Biochemist: The target is an outer membrane protein from Acetobacteraceae: MAQAAQASTHVQTTRIEVNGYTDNSAAHPGPRGEKYNLGLSLRRAESVKAELVHDGVPASAIDIHGYGEAHPLVPTGPNTREPQNRRVEIILH

The starting binder is a nanobody, numbered sequentially rather than by an antibody scheme: EVQLVESGGGLVQPGGSLRLSCAASGFYSKYAYLSWVRQAPGKGLEWVATIDPDGKERDYVDSVKGRFTISRDNAKKSLYLQMNSLRAEDTAVYYCAKTFGTPIPGDFYYRGQGTLVTVSS

Predicted structure:
Amino acid sequence: MAQAAQASTHVQTTRIEVNGYTDNSAAHPGPRGEKYNLGLSLRRAESVKAELVHDGVPASAIDIHGYGEAHPLVPTGPNTREPQNRRVEIILH
Amino acid sequence: EVQLVESGGGLVQPGGSLRLSCAASGFYSKYAYLSWVRQAPGKGLEWVATIDPDGKERDYVDSVKGRFTISRDNAKKSLYLQMNSLRAEDTAVYYCAKTFGTPIPGDFYYRGQGTLVTVSS
């Protein structure tokens, strides 16, 4: 992973995926909270993309997605704060 | 070259407070996520808090939430951690880090040499 990331900045790799996530806690229960978390997860991915671009990664190499509460890294019960699920994943292809 | 220099650590009694500072250089801090991570004696690195580039989104490990406050001053290229209600388990070397969002175990990031916080029993 670390060597692939360094290689991507020097070899002009074709794709970097930046995926934002939240835990399943929200100020509003139900669909309203889910929509809020989708928006939040996308904003996180956008911010990390901007950070990568300023570090020298071409914007055209980066795709972003916001997944909200989907795909928890640590399974939890409902409405549960979990810092490891409030994450951004960077994937090199 | 990214440089991060932490300061403000020391010896404090349980229930006390400390404020850590971090001077950052070698990157345009307006676009950087900044984090505090810590390493207790004999343990691995633990993520403590993250603040987004404009300071509007702040996130904390649950064990410090309500007691610690992360903040930044982009004009001064500085990151801060206000630590209140300190406990023995907060004893650690604290590192300022440039991260890509909130770090999870195994993430690559740049960090300083750390500042020691000791909460005496």
């Amino acid at each position: 992973m670390a060597q692939a990331a360094q290689a991507s900045t020097h070899v002009q790799t074709t794709r970097i995926e930046v995926n934002g996530y939240t835990d399943n806690s929200a100020a509003h229960p139900g669909p309203r909270g889910e929509k809020y978390n989708l928006g939040l997860s996308l904003r996180r991915a956008e911010s990390v993309k901007a950070e990568l671009v300023h570090d020298g990664v071409p914007a055209s190499a980066i795709d972003i997605h916001g997944y909200g509460e989907a795909h928890p890294l640590v399974p939890t019960g409902p409405n549960t704060r979990e810092p490891q699920n409030r994450r951004v994943e960077i994937i090199l292809h | 070259e990214v440089q991060l220099v932490e300061s403000g650590g020391g010896l404090v009694q349980p229930g006390g407070s400390l404020r850590l500072s971090c001077a950052a250089s070698g990157f345009y801090s307006k676009y950087a996520y900044l984090s505090w991570v810590r390493q207790a004696p004999g343990k691995g690195l633990e993520w403590v808090a993250t603040i987004d580039p404009d300071g509007k989104e702040r996130d904390y490990v649950d064990s410090v939430k309500g007691r610690f406050t992360i903040s930044r001053d982009n004009a001064k290229k500085s990151l801060y951690l206000q630590m209140n209600s300190l406990r023995a388990e907060d004893t650690a070397v604290y590192y300022c880090a440039k991260t890509f969002g909130t770090p999870i175990p195994g993430d690559f990031y740049y960090r300083g040499q750390g500042t020691l916080v000791t909460v005496s029993s």

All structures, and all verdicts of better, worse or unchanged binding, are computed rather than measured.

Does binding survive F100R in the binder intact?

Structural biologist: No, it is predicted to weaken greatly. F100, in CDR3, lies against the target's V48, E51, L52 and I90. With arginine, no reliable binding pose emerges, probably because a charge suits this largely hydrophobic patch poorly. The starting design remains the parent until a step improves on it.

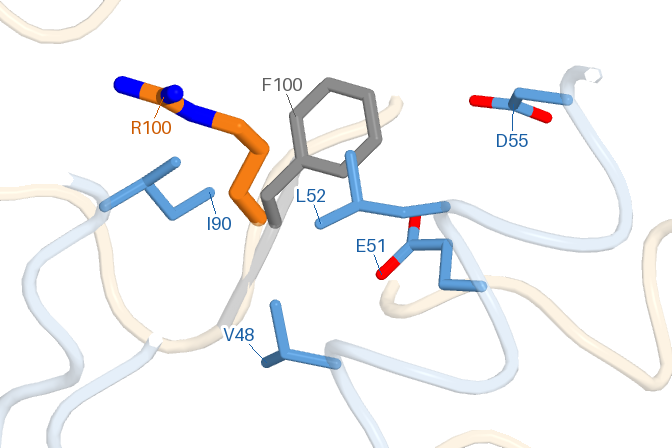
F100R overlaid on the parent's pose near target V48, E51, L52 and I90, with the old side chain gray, the new one orange and target residues blue. Dashes in these pictures mark polar contacts in a single prediction; the text goes by what most predictions agree on, which may be fewer bonds.

Biochemist: Does A32S strengthen or weaken the complex?

Structural biologist: It weakens it, by prediction. A32 in CDR1 only grazes the target's E51, yet the serine variant cannot be placed with confidence. So faint a contact does not explain the loss.

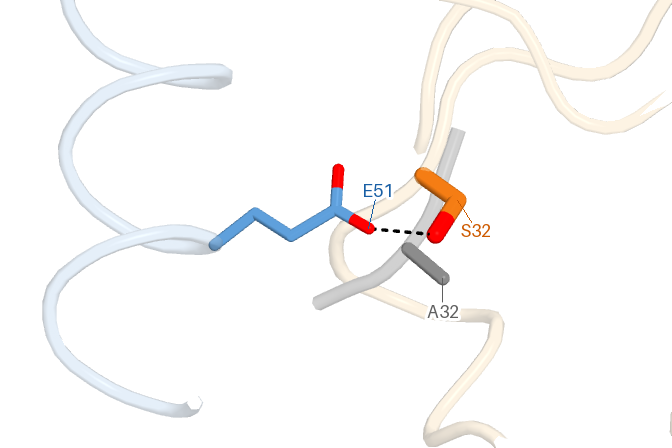
A32S beside target E51.

Biochemist: Does the Y33F variant outperform the parent at binding?

Structural biologist: No, it is expected to underperform. Y33 in CDR1 rests on the target's helical residues S47 and V48 and has a backbone hydrogen bond to E51. Phenylalanine keeps the ring but leaves the pose uncertain, suggesting that the hydroxyl matters.

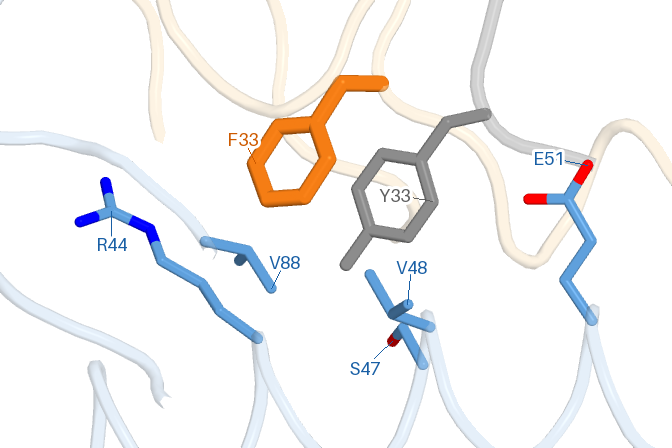
Y33F with target S47, V48 and E51.

Biochemist: Would you expect G101R to destabilise the complex?

Structural biologist: Yes, the predicted destabilisation is large. G101 in CDR3 just brushes the target's V48 and E51, and arginine yields no dependable pose. There may be no room for a long side chain so near the helix.

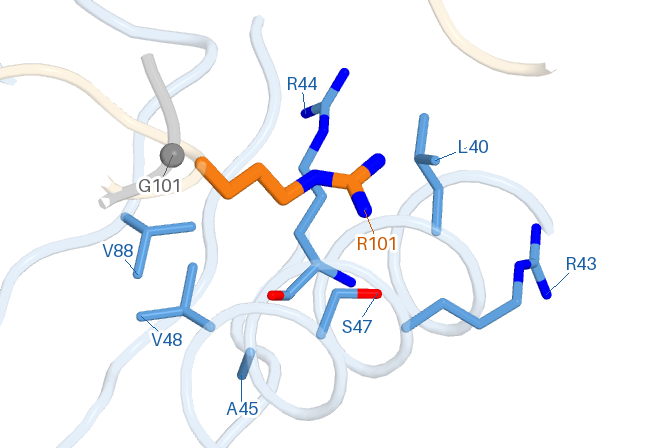
G101R overlaid on the parent's pose near target R44, S47 and V48.

Biochemist: Does binding come through K98N+T99H intact?

Structural biologist: No, modelled binding falls sharply. In CDR3, K98 forms salt bridges with the target's E51 and D55, while T99 scarcely reaches E51. The variant has no clear placement. Losing the positive charge is a plausible cause, but this step cannot separate the substitutions.

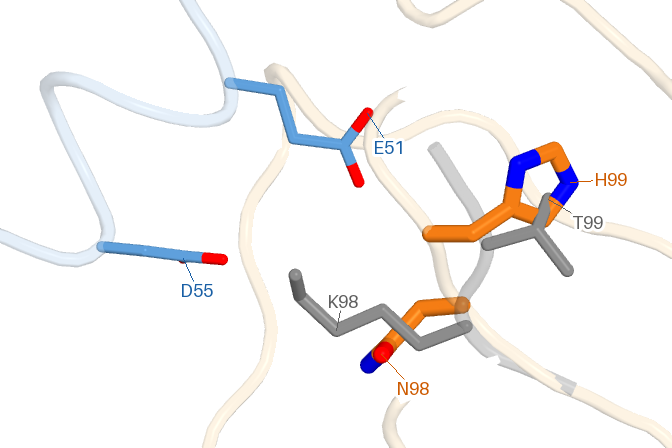
K98N+T99H overlaid on the parent's pose near target E51 and D55.

Biochemist: Is the complex stronger or weaker with Y33N?

Structural biologist: Much weaker in the prediction, with no trustworthy pose. Asparagine can form hydrogen bonds, but is probably too small and polar to cover the target's S47 and V48 as tyrosine does.

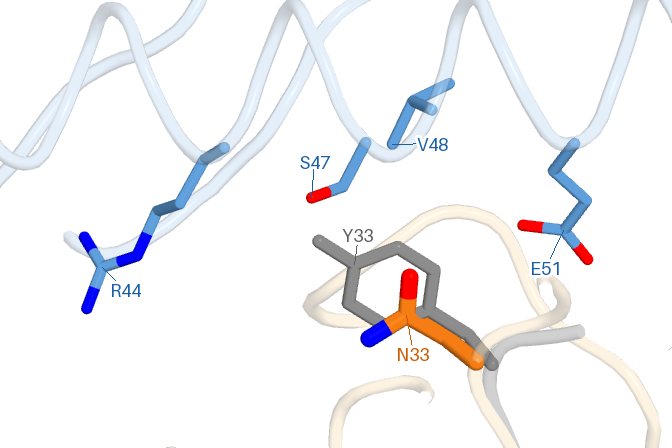
Y33N overlaid on the parent's pose near target S47, V48 and E51.

Biochemist: Does the D107N variant bind better than the parent?

Structural biologist: Yes, it is predicted to bind far better. D107 in CDR3 has no consistent partner, whereas asparagine hydrogen-bonds to the backbone of V88, in a target strand. Its amide can donate a hydrogen bond, which a carboxylate cannot, and that may explain the gain. This variant becomes the parent.

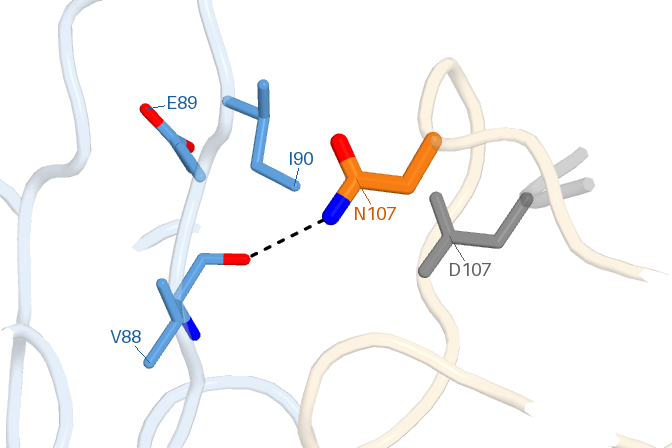
D107N with target V88, E89 and I90.

Biochemist: Would K98Y destabilise the complex?

Structural biologist: Yes, it is expected to do so severely. Lysine pairs with the target's E51 and D55, and the tyrosine variant finds no convincing pose. A bulky neutral ring presumably cannot complement those acids.

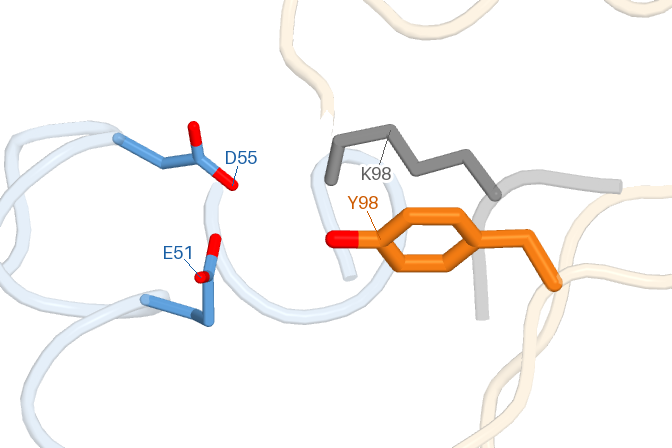
K98Y beside target E51 and D55.

Biochemist: Does binding survive A32S now that the parent carries N107?

Structural biologist: Not intact: predicted binding weakens. In this parent, A32 sits snugly against the target's E51, while serine makes only glancing contact. Alanine's small nonpolar methyl seems to fit better.

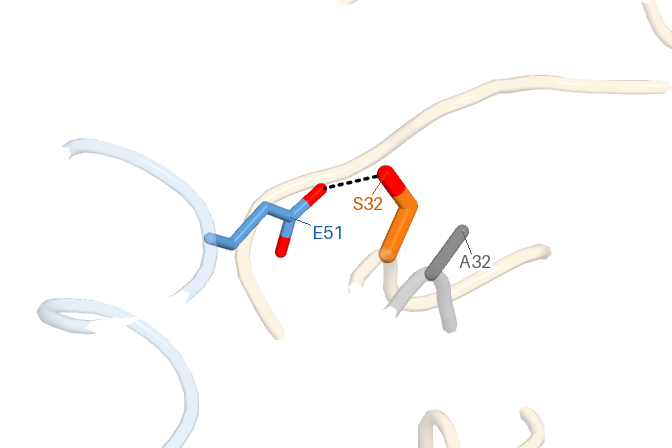
A32S next to target E51.

Biochemist: Does Y31G+Y33S strengthen or weaken the complex?

Structural biologist: It greatly weakens the modelled complex. Y31 leans on the target's H54, and Y33 covers S47 and V48 along the same helix. Without both CDR1 rings the pose is unresolved. Lost packing is a likely reason, though Y31G's share is unknown.

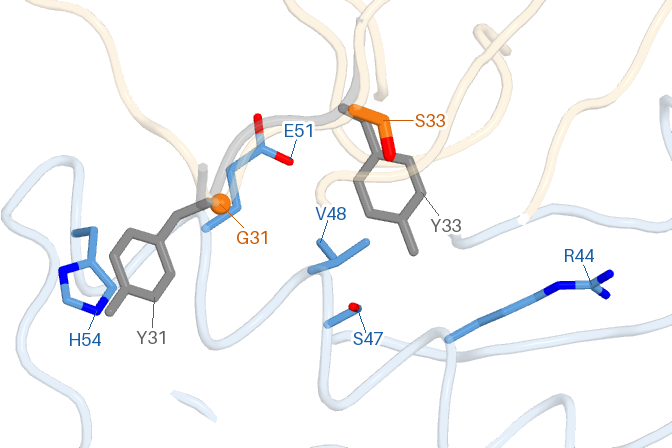
Y31G+Y33S overlaid on the parent's pose near target S47, V48, E51 and H54.

Biochemist: Does the A32K variant outperform the parent?

Structural biologist: No, its computed binding is far poorer. Lysine might seem a natural partner for the target's E51, but it gives no reliable pose. Alanine already lies close against that residue, so the site may be too tight for anything larger.

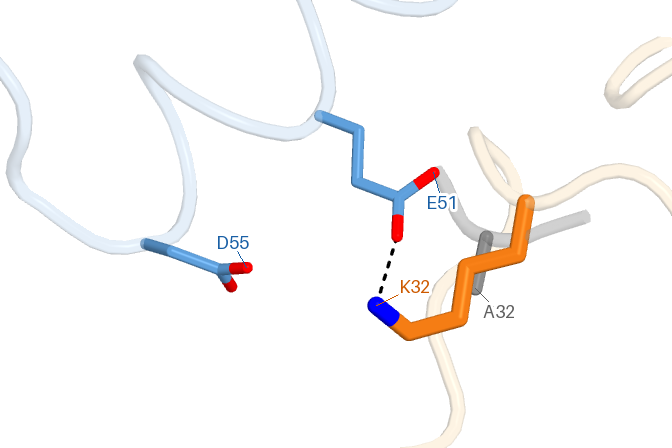
A32K with target E51 and D55.

Biochemist: Would you expect K98H to destabilise the complex?

Structural biologist: Yes, a large loss is predicted, and the placement becomes uncertain. Histidine is shorter than lysine and mostly uncharged at neutral pH, so it probably cannot maintain the salt bridges to the target's E51 and D55.

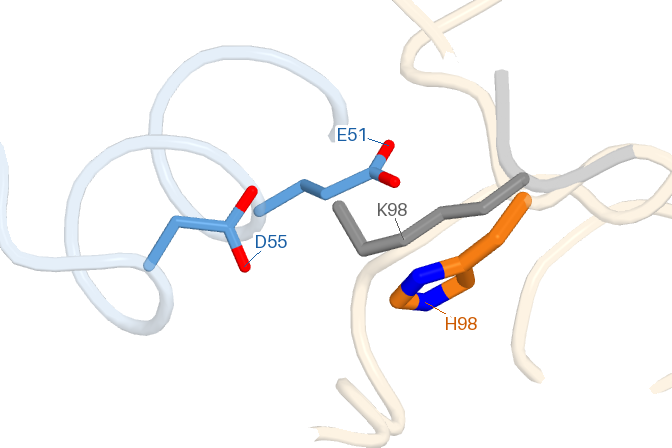
K98H overlaid on the parent's pose near target E51 and D55.

Biochemist: Does binding stay intact with Y33T+N107P?

Structural biologist: No, it drops steeply in the prediction, with no settled pose. Threonine lacks the ring that covers the target's S47 and V48, and proline cannot donate asparagine's hydrogen bond to target V88. Either loss, or both, could be responsible.

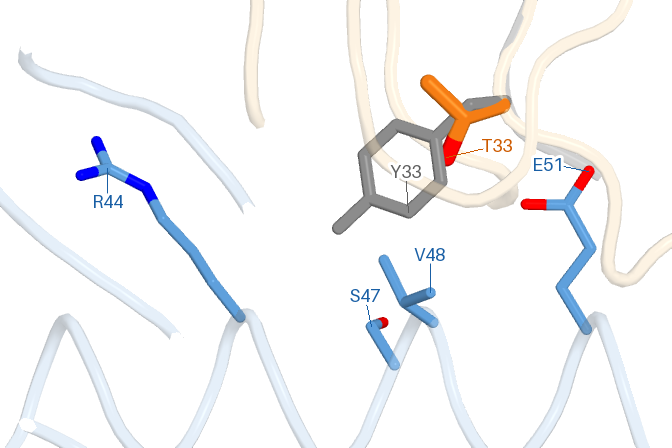
Y33T overlaid on the parent's pose near target S47, V48 and E51.

Biochemist: Does K98R make the complex stronger or weaker?

Structural biologist: Weaker, as modelled, though less so than with tyrosine or histidine. Arginine keeps the salt bridges to the target's E51 and D55, so the contacts alone do not explain it. Charge appears to help, with lysine's slimmer tip perhaps fitting better.

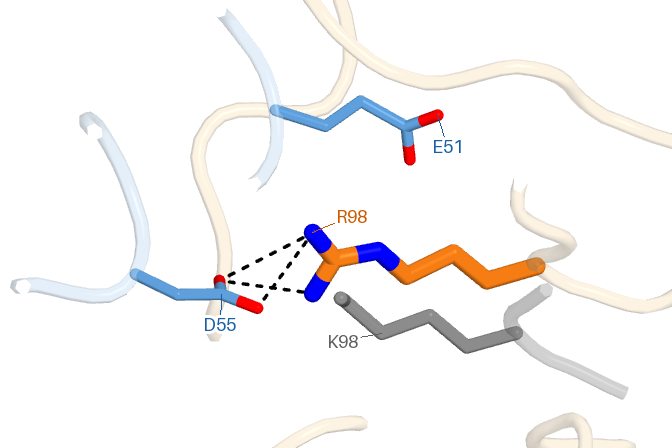
K98R beside target E51 and D55.

Biochemist: Does the Y28D+F108N variant outperform the parent?

Structural biologist: Yes, predicted binding improves, and it becomes the parent. In CDR1, Y28 rests against the target's H54, which aspartate only skims. Position 108 in CDR3 has no lasting target contact before or after. Elsewhere, binder K65 now meets target R81, and binder P105 meets target Q84. The benefit may be indirect, and neither substitution can be credited alone.

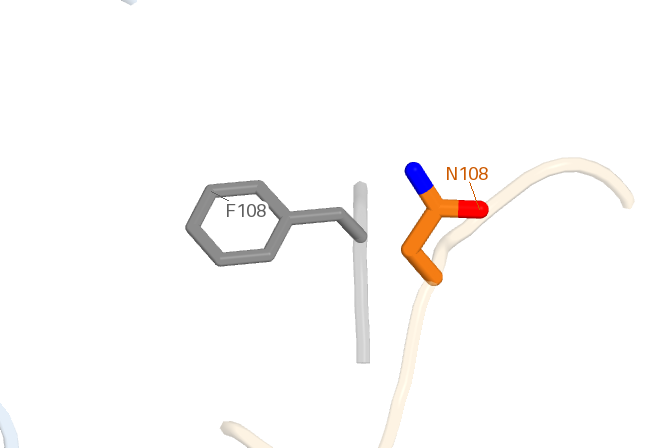
F108N, with no target residue close enough to be drawn.

Biochemist: Is D59A likely to destabilise the complex?

Structural biologist: Yes, the computed loss is large. D59 in CDR2 forms a salt bridge with R86 in a target loop, which alanine hardly reaches. The pose shifts: binder A32 loses its packing against target E51, and binder D62 and K65 lose their salt bridge and packing, respectively, with target R81. Binder Y33 gains a hydrogen bond to target S47, apparently too little to compensate. D59 seems to anchor the orientation.

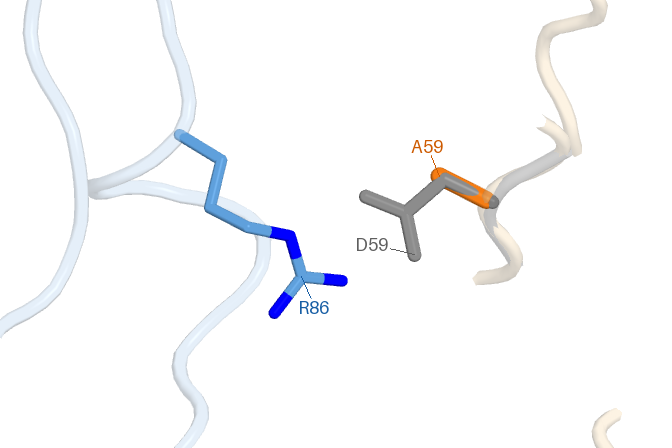
D59A near target R86, with the parent overlaid on the new pose.

Biochemist: Does binding survive Y33F+F100R intact?

Structural biologist: No, it is predicted to weaken greatly, leaving no credible pose. The pair removes the hydroxyl from the ring beside target S47 and puts a charge against target V48, L52 and I90. Each substitution is also unfavorable alone in the starting design.

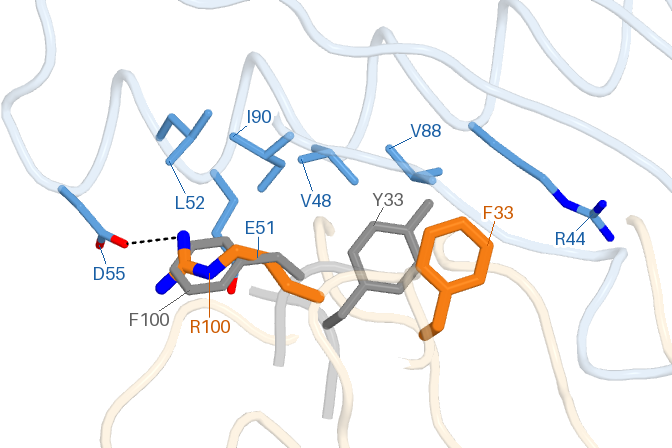
Y33F+F100R with target V48, E51, L52 and I90.

Biochemist: Does Y33M+E57Y strengthen or weaken the complex?

Structural biologist: It is expected to weaken it drastically, and the pose is undetermined. E57 in CDR2 lies along the target's R44 and forms a salt bridge that tyrosine cannot. Methionine meanwhile replaces the flat ring over target S47 and V48 with a flexible chain. Both may contribute.

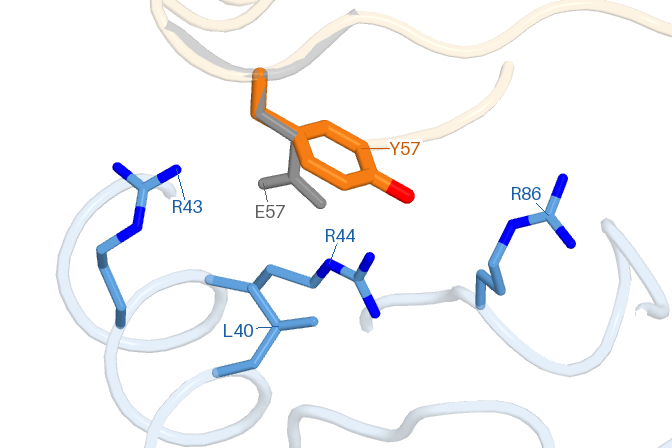
E57Y overlaid on the parent's pose near target L40, R43, R44 and R86.

Biochemist: Does K98Y, made in the current parent, outperform it?

Structural biologist: No, predicted binding is again far worse, with no secure placement. The salt bridges from lysine to the target's E51 and D55 appear to matter in this background too, so the parent stays.

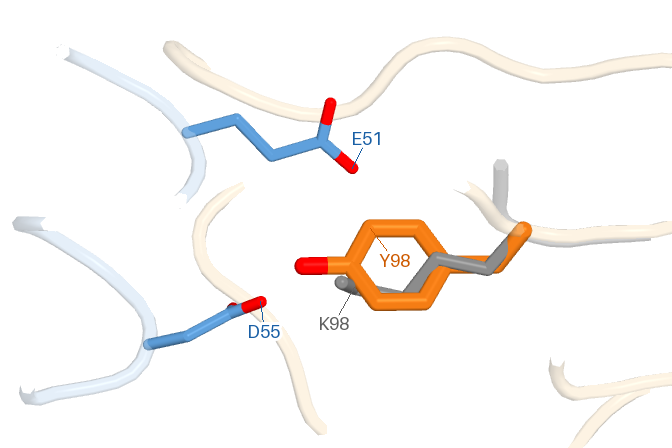
K98Y overlaid on the parent's pose near target E51 and D55.

Biochemist: Which design is best overall?

Structural biologist: The one carrying Y28D+D107N+F108N. It is predicted to bind far better than the starting design, with moderate confidence in the modelled interface. Its sequence is: EVQLVESGGGLVQPGGSLRLSCAASGFDSKYAYLSWVRQAPGKGLEWVATIDPDGKERDYVDSVKGRFTISRDNAKKSLYLQMNSLRAEDTAVYYCAKTFGTPIPGNNYYRGQGTLVTVSS

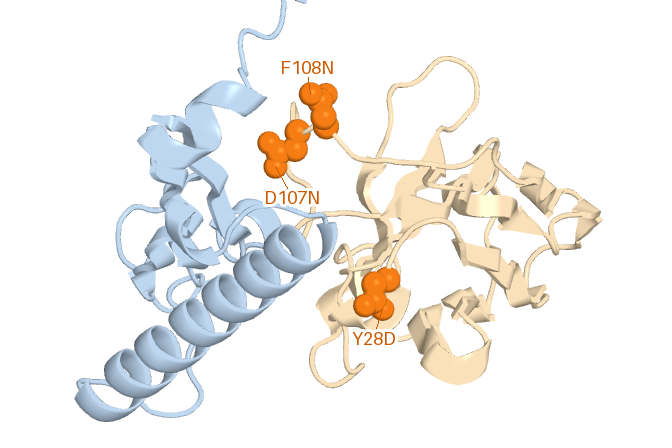
The whole final complex, with the target pale blue, the binder pale orange and side chains that differ from the start as orange spheres.

Biochemist: What does this target want from a binder?

Structural biologist: Along the target's helix, the predictions favor rings and matched charges. Binder F100 covers the hydrophobic patch of target V48, L52 and I90, binder Y33 covers target S47 and V48, and binder Y31 meets target H54. Lysine is preferred at binder position 98, even over arginine, for the target's E51 and D55. The binder's acids E57, D59 and D62 pair with target R44, R86 and R81 respectively, though only D59 is tested alone.

They also favor asparagine over aspartate at binder position 107, although its hydrogen bond to target V88 is not among the final model's main contacts. In that model, binder W47, I104 and P105 add packing around target P83, Q84 and R87. Y28D+F108N is supported only as a pair.

In the binder, the predictions argue against enlarging A32 or G101, stripping Y33 of its hydroxyl or ring, putting arginine at position 100, or neutralising K98 or D59.